Tuning a minibinder against a hemerythrin-like protein

The target is a hemerythrin-like domain-containing protein from Oscillospiraceae, and the sequence used here may be just one domain of it.

Target sequence: MKWTEDLSVGVELIDTEHKSLINAVNELFDACSKGMGRKKIAETLEFMRNYINTHFSDEEKLQRECGYPDYQNHRTYHANFVEKVNEYSKRLSDEGPNIALVADFNNFVTDWLINHISREDKKIGLYIMQKNSNV

Starting design, a 75-residue minibinder: GPETPAERRARRRERRRVAREGDRLMDDFERSYARIEDENAGDPAATEREHARLRAKVMPRLRDYMDQAAALADD

A model of the two together, with the target as the first chain:
Amino acid sequence: MKWTEDLSVGVELIDTEHKSLINAVNELFDACSKGMGRKKIAETLEFMRNYINTHFSDEEKLQRECGYPDYQNHRTYHANFVEKVNEYSKRLSDEGPNIALVADFNNFVTDWLINHISREDKKIGLYIMQKNSNV
Amino acid sequence: GPETPAERRARRRERRRVAREGDRLMDDFERSYARIEDENAGDPAATEREHARLRAKVMPRLRDYMDQAAALADD
Repeated sequence: MKWTEDLSVGVELIDTEHKSLINAVNELFDACSKGMGRKKIAETLEFMRNYINTHFSDEEKLQRECGYPDYQNHRTYHANFVEKVNEYSKRLSDEGPNIALVADFNNFVTDWLINHISREDKKIGLYIMQKNSNV
Repeated sequence: GPETPAERRARRRERRRVAREGDRLMDDFERSYARIEDENAGDPAATEREHARLRAKVMPRLRDYMDQAAALADD
């Protein structure tokens, strides 16, 4: 998963946080390339649980401050992601580390982050830009 | 068409087989990765050359096991 400028939402704090989340996913993938993916998954899930709440709080604050009209739906998407991460954490506890868990989590989180950034977070950035330009 | 119960059981069984084979490959890869570090201690260039060779040999097959396991998942 690679940062590209078309993923920028026009807000430095949020772009920085998106880069950190992408980096965490890439660190798991890099650990897999060294045969260490099963050892890394627990750290990645813990990072995701802690950092994603901070990230979502920052986004939601931005949405409230600019009056973003789709705020409630955006919060629902965030809550659903947190629930999924907790489900993967429970699966780790129940099964122990294994490659099927790593593969399933990698696919889920990669697809979710790209889709969420490209569709939902970009809308917030465009809304702010449009509002500031009074067009 | 819709997946039958027998097809679902077969898919889940195949997923478990693929996951076990992938985990064994990862175990072997991890051991070989560490052995290269020991055998080439003090020579970072040789260590990276041998690690790169090992990754090139193993990673395509590991990725294939991971992709297969994901494709066989429920949902």

The site spans two neighbouring patches of the target. One runs from Ser33 through a loop at Gly35 to the positively charged Arg38 and Lys39. The other includes the nonpolar Ile99, Ala100 and Ala103, with Arg91 and Asp104 nearby. The binder faces them with two helices.

All structures here are computed, as is every verdict on whether binding rises, falls or holds; nothing is measured. Each mutant makes one replacement in the working design, the best so far, and is compared with it.

1. Problem: Arg15, on the binder's first helix, forms a salt bridge with target Asp104 while sitting near the like charge of target Arg91. What does R15K do? Solution: Predicted binding is much weaker. The mutant has no reliable bound position, so its contacts cannot be read. Lysine keeps the positive charge, which suggests that charge alone is not what matters here.

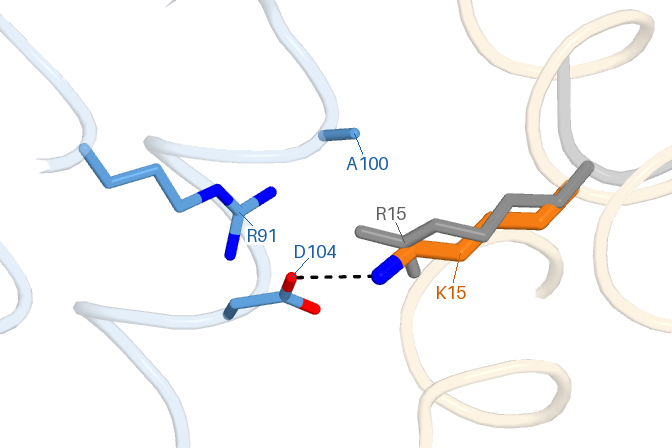
R15K beside target Arg91, Ala100 and Asp104, with the old side chain in gray, the new one in orange and target residues in blue. The close-ups each come from a single predicted structure, whose polar contacts are dashed; the text counts only contacts that most of the models share.

2. Problem: Binder Met26, also on the first helix, rests against target Gly35 and Ile99. How does M26D fare? Solution: Predicted binding is stronger, and this becomes the working design. Asp26 lies against target Gly35 and Arg38 and forms a salt bridge with the arginine. Binder Glu30 gains packing with target Gly35 and Lys39, though binder Asp23 loses a backbone hydrogen bond to Arg38. Another carboxylate probably suits this positive patch.

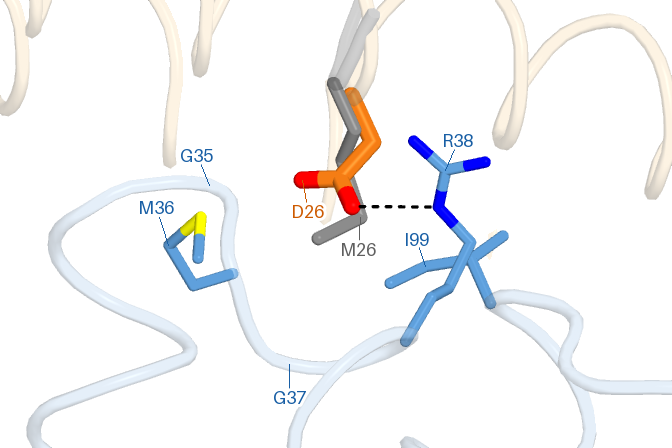
M26D with target Gly35, Met36, Gly37, Arg38 and Ile99.

3. Problem: On the first helix, binder Asp23 touches target Asn98 and hydrogen-bonds to the backbone of Ile99. What follows from D23Q? Solution: The mutant's predicted binding is far weaker. Gln23 touches both target residues but makes no hydrogen bond to that backbone. Losing the bond, along with a negative charge near target Arg38, may outweigh the packing gained along the binder's second helix.

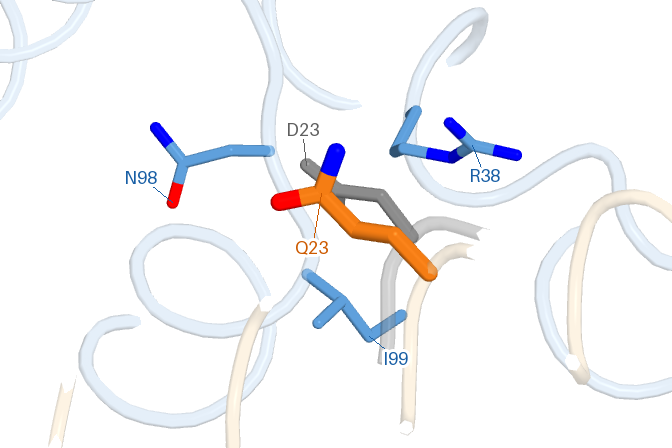
D23Q among target Arg38, Asn98 and Ile99.

4. Problem: Binder Asp23 therefore remains, against target Asn98 and bonded to the Ile99 backbone. What about D23E? Solution: Predicted binding is weaker, though the drop is smaller than with glutamine. Glu23 keeps the charge and the hydrogen bond, and leans on target Arg38 and Ile99 instead of Asn98. Its extra methylene group seems to fit less well than the shorter aspartate.

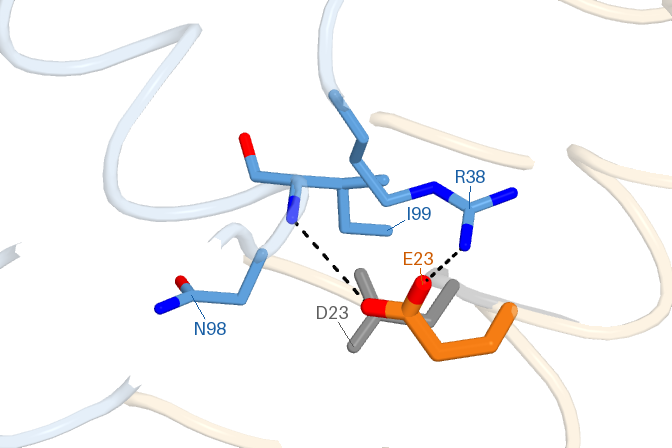
D23E with target Arg38, Asn98 and Ile99.

5. Problem: Further along the first helix, binder Tyr33 lies against target Lys34. What is the effect of Y33W? Solution: Binding is predicted to be stronger, so Trp33 joins Asp26 in the working design. Tryptophan meets the same lysine, and binder Met66 picks up a contact with target Val102. The larger ring plausibly covers more of the lysine's hydrocarbon stem.

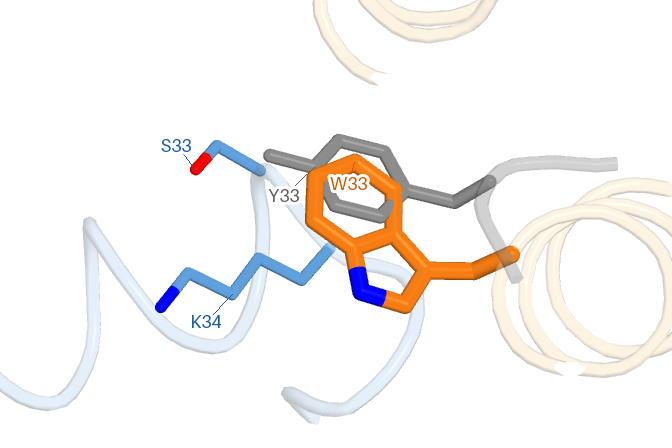
Binder replacement Y33W next to target Ser33 and Lys34.

6. Problem: Binder Trp33 now rests on target Lys34. How does W33T compare? Solution: It gives much weaker predicted binding. Thr33 hydrogen-bonds to the lysine's backbone but gives up the packing, and binder Glu30 and Met66 lose their respective packing against target Lys39 and Val102. A broad ring appears to be worth more here than a small polar group, even one that finds a partner.

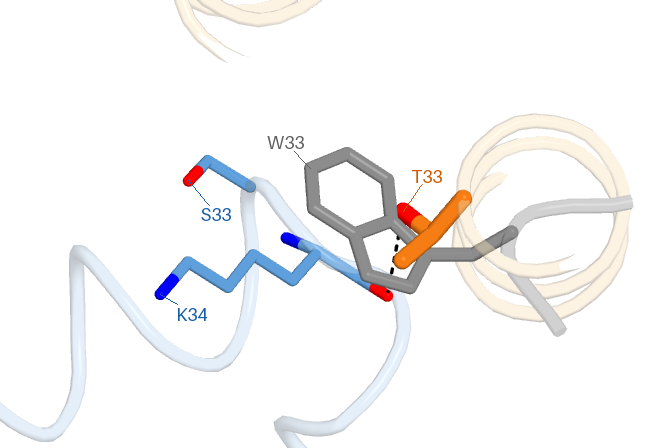
Binder replacement W33T next to target Ser33 and Lys34.

7. Problem: Ala19, on the binder's first helix, only grazes target Ile99 and Ala100. What happens with A19K? Solution: Predicted binding becomes far weaker. Lys19 reaches target Ala100 and forms a salt bridge with Glu95, but also comes close to target Arg91. Repulsion, or the cost of fitting a long charged chain where a methyl group sat, may exceed what the bridge provides.

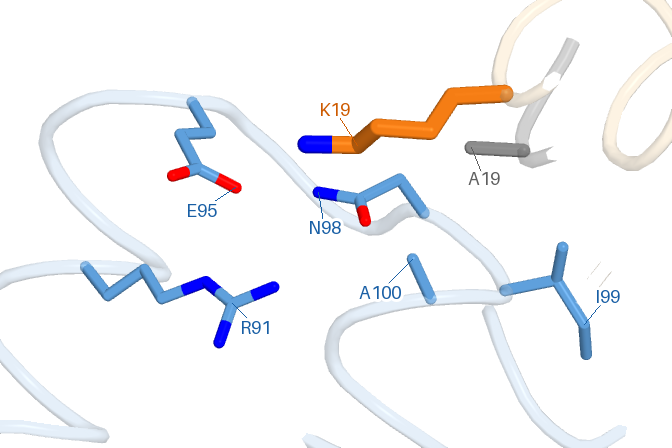
A19K with target Arg91, Glu95, Asn98, Ile99 and Ala100.

8. Problem: Arg55, on the binder's second helix, makes only light contact with target Ser33 in the working design. What does R55Y bring? Solution: Much weaker binding is predicted, and the mutant cannot be placed on the target with confidence. The arginine's slight contact does not explain so large an effect.

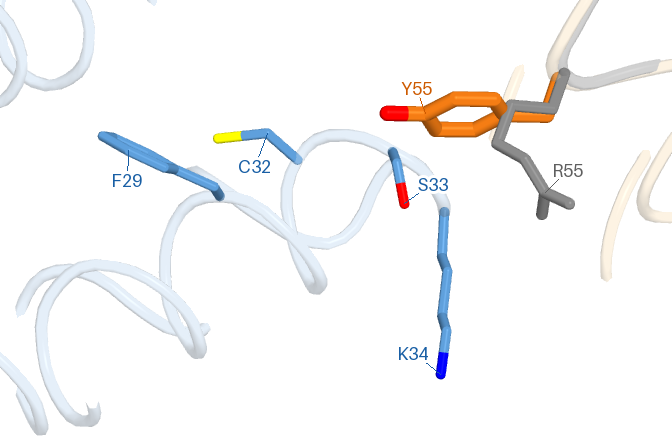
R55Y laid onto the earlier design's pose, with target Phe29, Cys32, Ser33 and Lys34.

9. Problem: Binder Asp23 currently touches target Asn98 and Ile99 and bonds to the latter's backbone. Where does D23W lead? Solution: It leads to far weaker predicted binding, with no dependable arrangement of the complex. Taken with glutamine and glutamate, the bulky tryptophan suggests that this position needs a short, acidic hydrogen-bond acceptor.

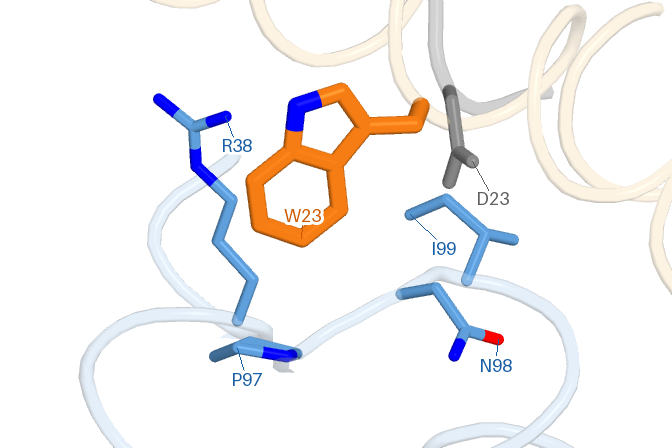
D23W beside target Arg38, Pro97, Asn98 and Ile99.

10. Problem: Binder Arg15 still pairs with target Asp104, close to Arg91. How does the design respond to R15N? Solution: Its predicted binding is much weaker. Asn15 finds no lasting partner, while binder Asp23 loses its packing with target Ile99 and binder Met66 parts from target Val102. The loss may reflect this wider loosening, though the contacts do not settle the cause.

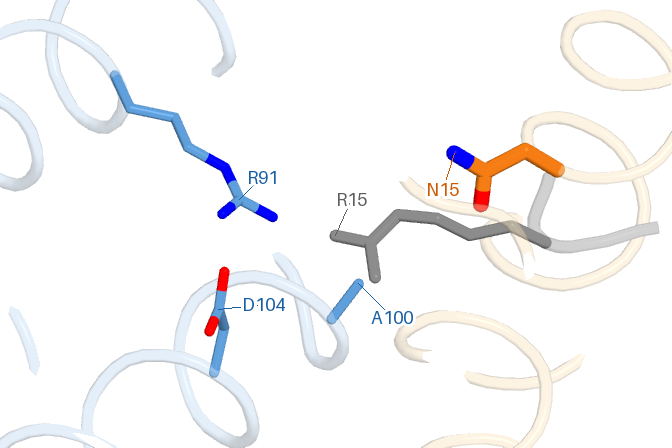
R15N with target Arg91, Ala100 and Asp104.

11. Problem: R15E reverses the charge of the same binder arginine, between target Asp104 and Arg91. What is the result? Solution: Predicted binding is about unchanged, and the working design keeps Arg15. Glu15 has no stable target contact. Elsewhere, binder Asp26 gains hydrogen bonds to the backbone of target Met36 and Gly37, while binder Phe29 loses contact with target Lys34 and Gly35. Such shifts may balance out. The Asp104 bridge thus looks dispensable, and why glutamate is tolerated when lysine and asparagine are not remains unclear.

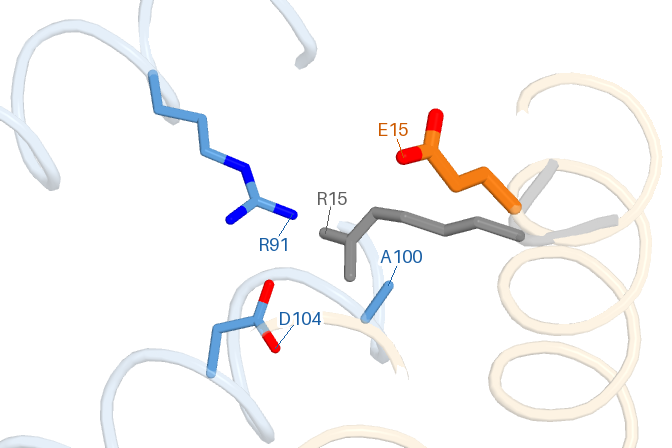
R15E with target Arg91, Ala100 and Asp104.

12. Problem: Binder Arg55 just brushes target Ser33. What does the charge reversal R55E do here? Solution: Predicted binding is far weaker, and no trustworthy pose emerges. As with tyrosine, the contacts offer little explanation. Arginine may help support the binder's own structure, but that is conjecture.

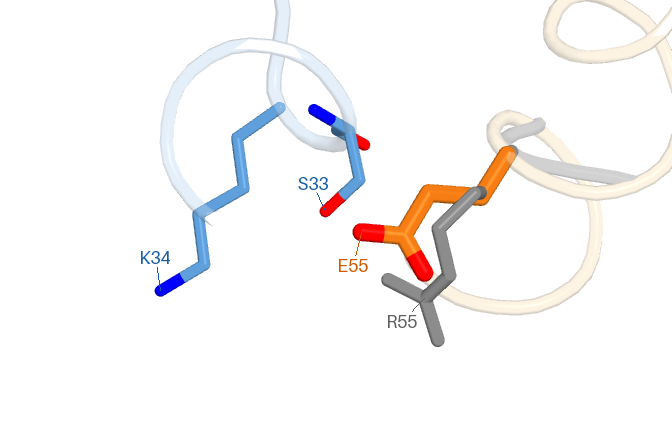
R55E laid onto the earlier design's pose, near target Ser33 and Lys34.

13. Problem: Met66, on the binder's second helix, nestles against target Ile99, Val102 and Ala103. How does M66Y turn out? Solution: The prediction is for much weaker binding. The binder shifts, with Tyr66 touching target Cys32, Gly35, Gly37, Ile99 and Val102 and hydrogen-bonding to the backbone of Gly37 and Arg38. Among other changes, binder Phe29 leaves target Ser33 and Lys34. The rigid ring probably cannot fit where flexible methionine does, so its new contacts come at the expense of the original fit.

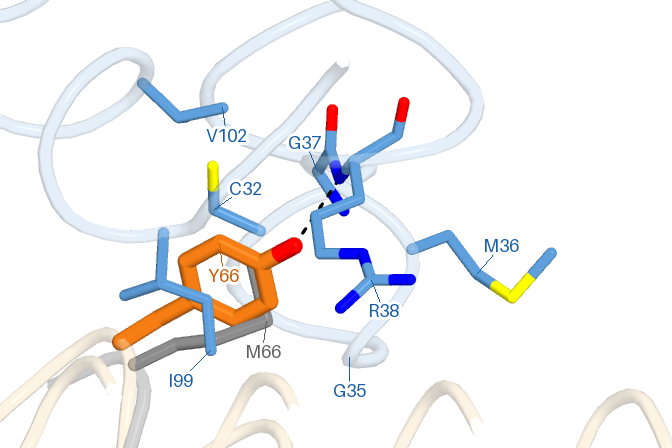
M66Y with the old binder laid onto the new pose, showing target Cys32, Gly35 to Arg38, Ile99 and Val102.

14. Problem: Binder Ala69, in the second helix, sits against target Ala100. What comes of A69P? Solution: Predicted binding is much weaker, and the binder's placement becomes uncertain. Proline lacks the backbone NH that helical hydrogen bonding requires, so it likely distorts this part of the binding surface.

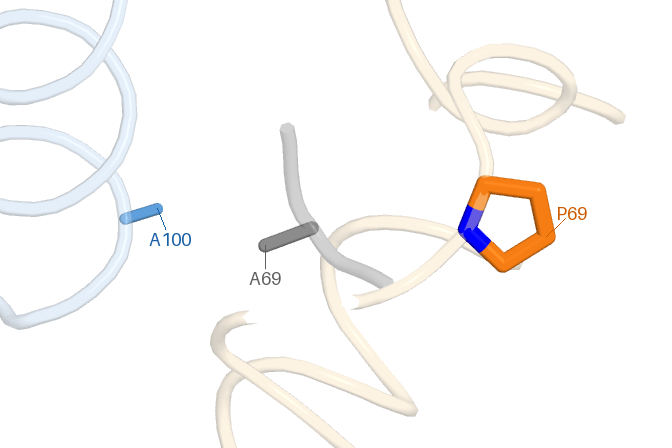
A69P laid onto the earlier design's pose, opposite target Ala100.

15. Problem: Next door, binder Ala70 scarcely reaches target Asp104 and Asn107. What does A70V change? Solution: Predicted binding is stronger, and Val70 enters the working design. Valine settles against target Ala103 and Asn107, and binder Glu30 gains a salt bridge with target Arg38. The added methyl groups probably fill space that alanine leaves open.

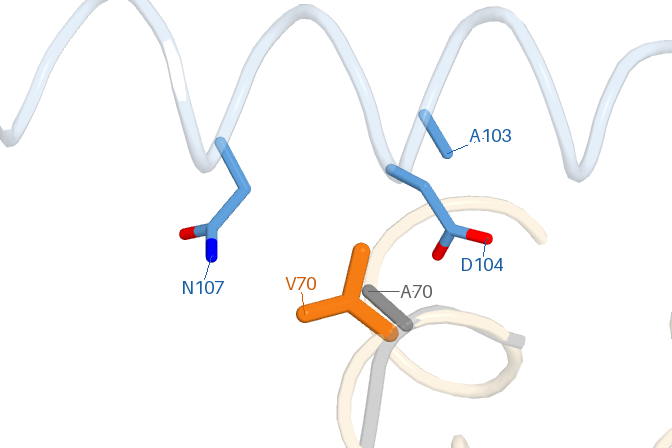
A70V facing target Ala103, Asp104 and Asn107.

16. Problem: Binder Val70 now contacts target Ala103 and Asn107. How does V70G perform? Solution: Binding is predicted to be far weaker, so valine stays. Gly70 only skims target Asp104, and the bridge from binder Glu30 to target Arg38 disappears. Glycine, alanine and valine together suggest that filling this space helps, and glycine may also loosen the helix.

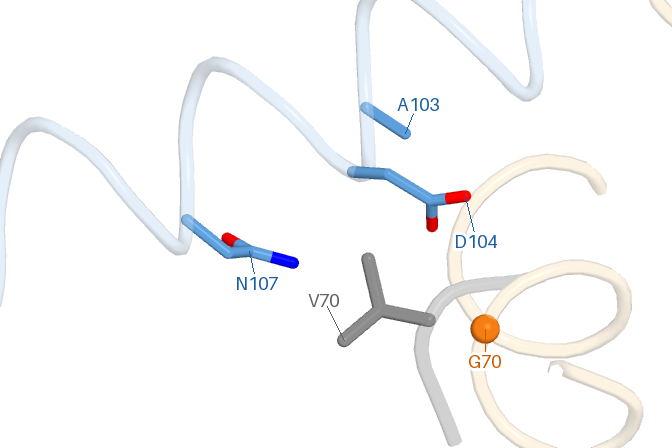
V70G facing target Ala103, Asp104 and Asn107.

The best design overall is M26D+Y33W+A70V. Its predicted binding is much stronger than that of the starting design, and its interface is modelled with confidence.

Final sequence: GPETPAERRARRRERRRVAREGDRLDDDFERSWARIEDENAGDPAATEREHARLRAKVMPRLRDYMDQAVALADD

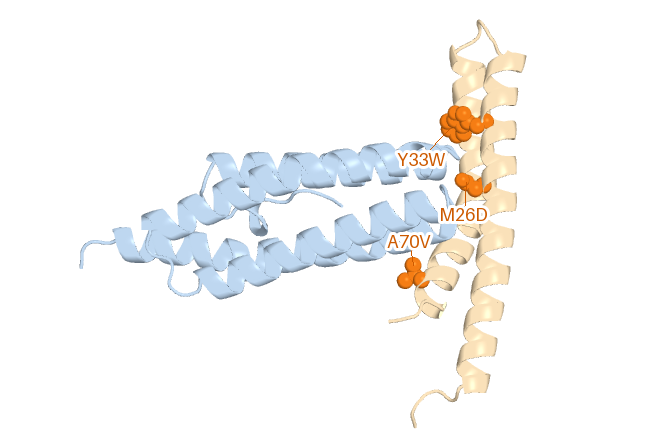
The whole final complex, with the target in pale blue, the binder in pale orange and the side chains of M26D+Y33W+A70V as orange spheres.

So what does this target want from a binder? On the first helix, the predictions favor acidic side chains facing target Arg38 and Lys39, supplied by binder Asp26, Asp27 and Glu30. They also favor a short aspartate at binder position 23, bonded to the backbone of target Ile99, and a broad aromatic ring at position 33 against target Lys34. Binder Phe29 covers target Ser33 to Gly35, although it, Asp27 and Glu30 are untested by replacement.

On the second helix, the predictions favor nonpolar side chains of fitting size against the target stretch from Ile99 to Asn107: flexible Met66, small Ala69 and branched Val70, alongside the untested Leu62. Binder Arg15 and Arg55 are worth keeping for reasons the contacts leave unclear, though glutamate is tolerated at 15.

The predictions argue against lysine or asparagine at binder position 15, lysine at 19, longer side chains at 23, threonine at 33, tyrosine or glutamate at 55, tyrosine at 66, and the helix breakers proline at 69 and glycine at 70.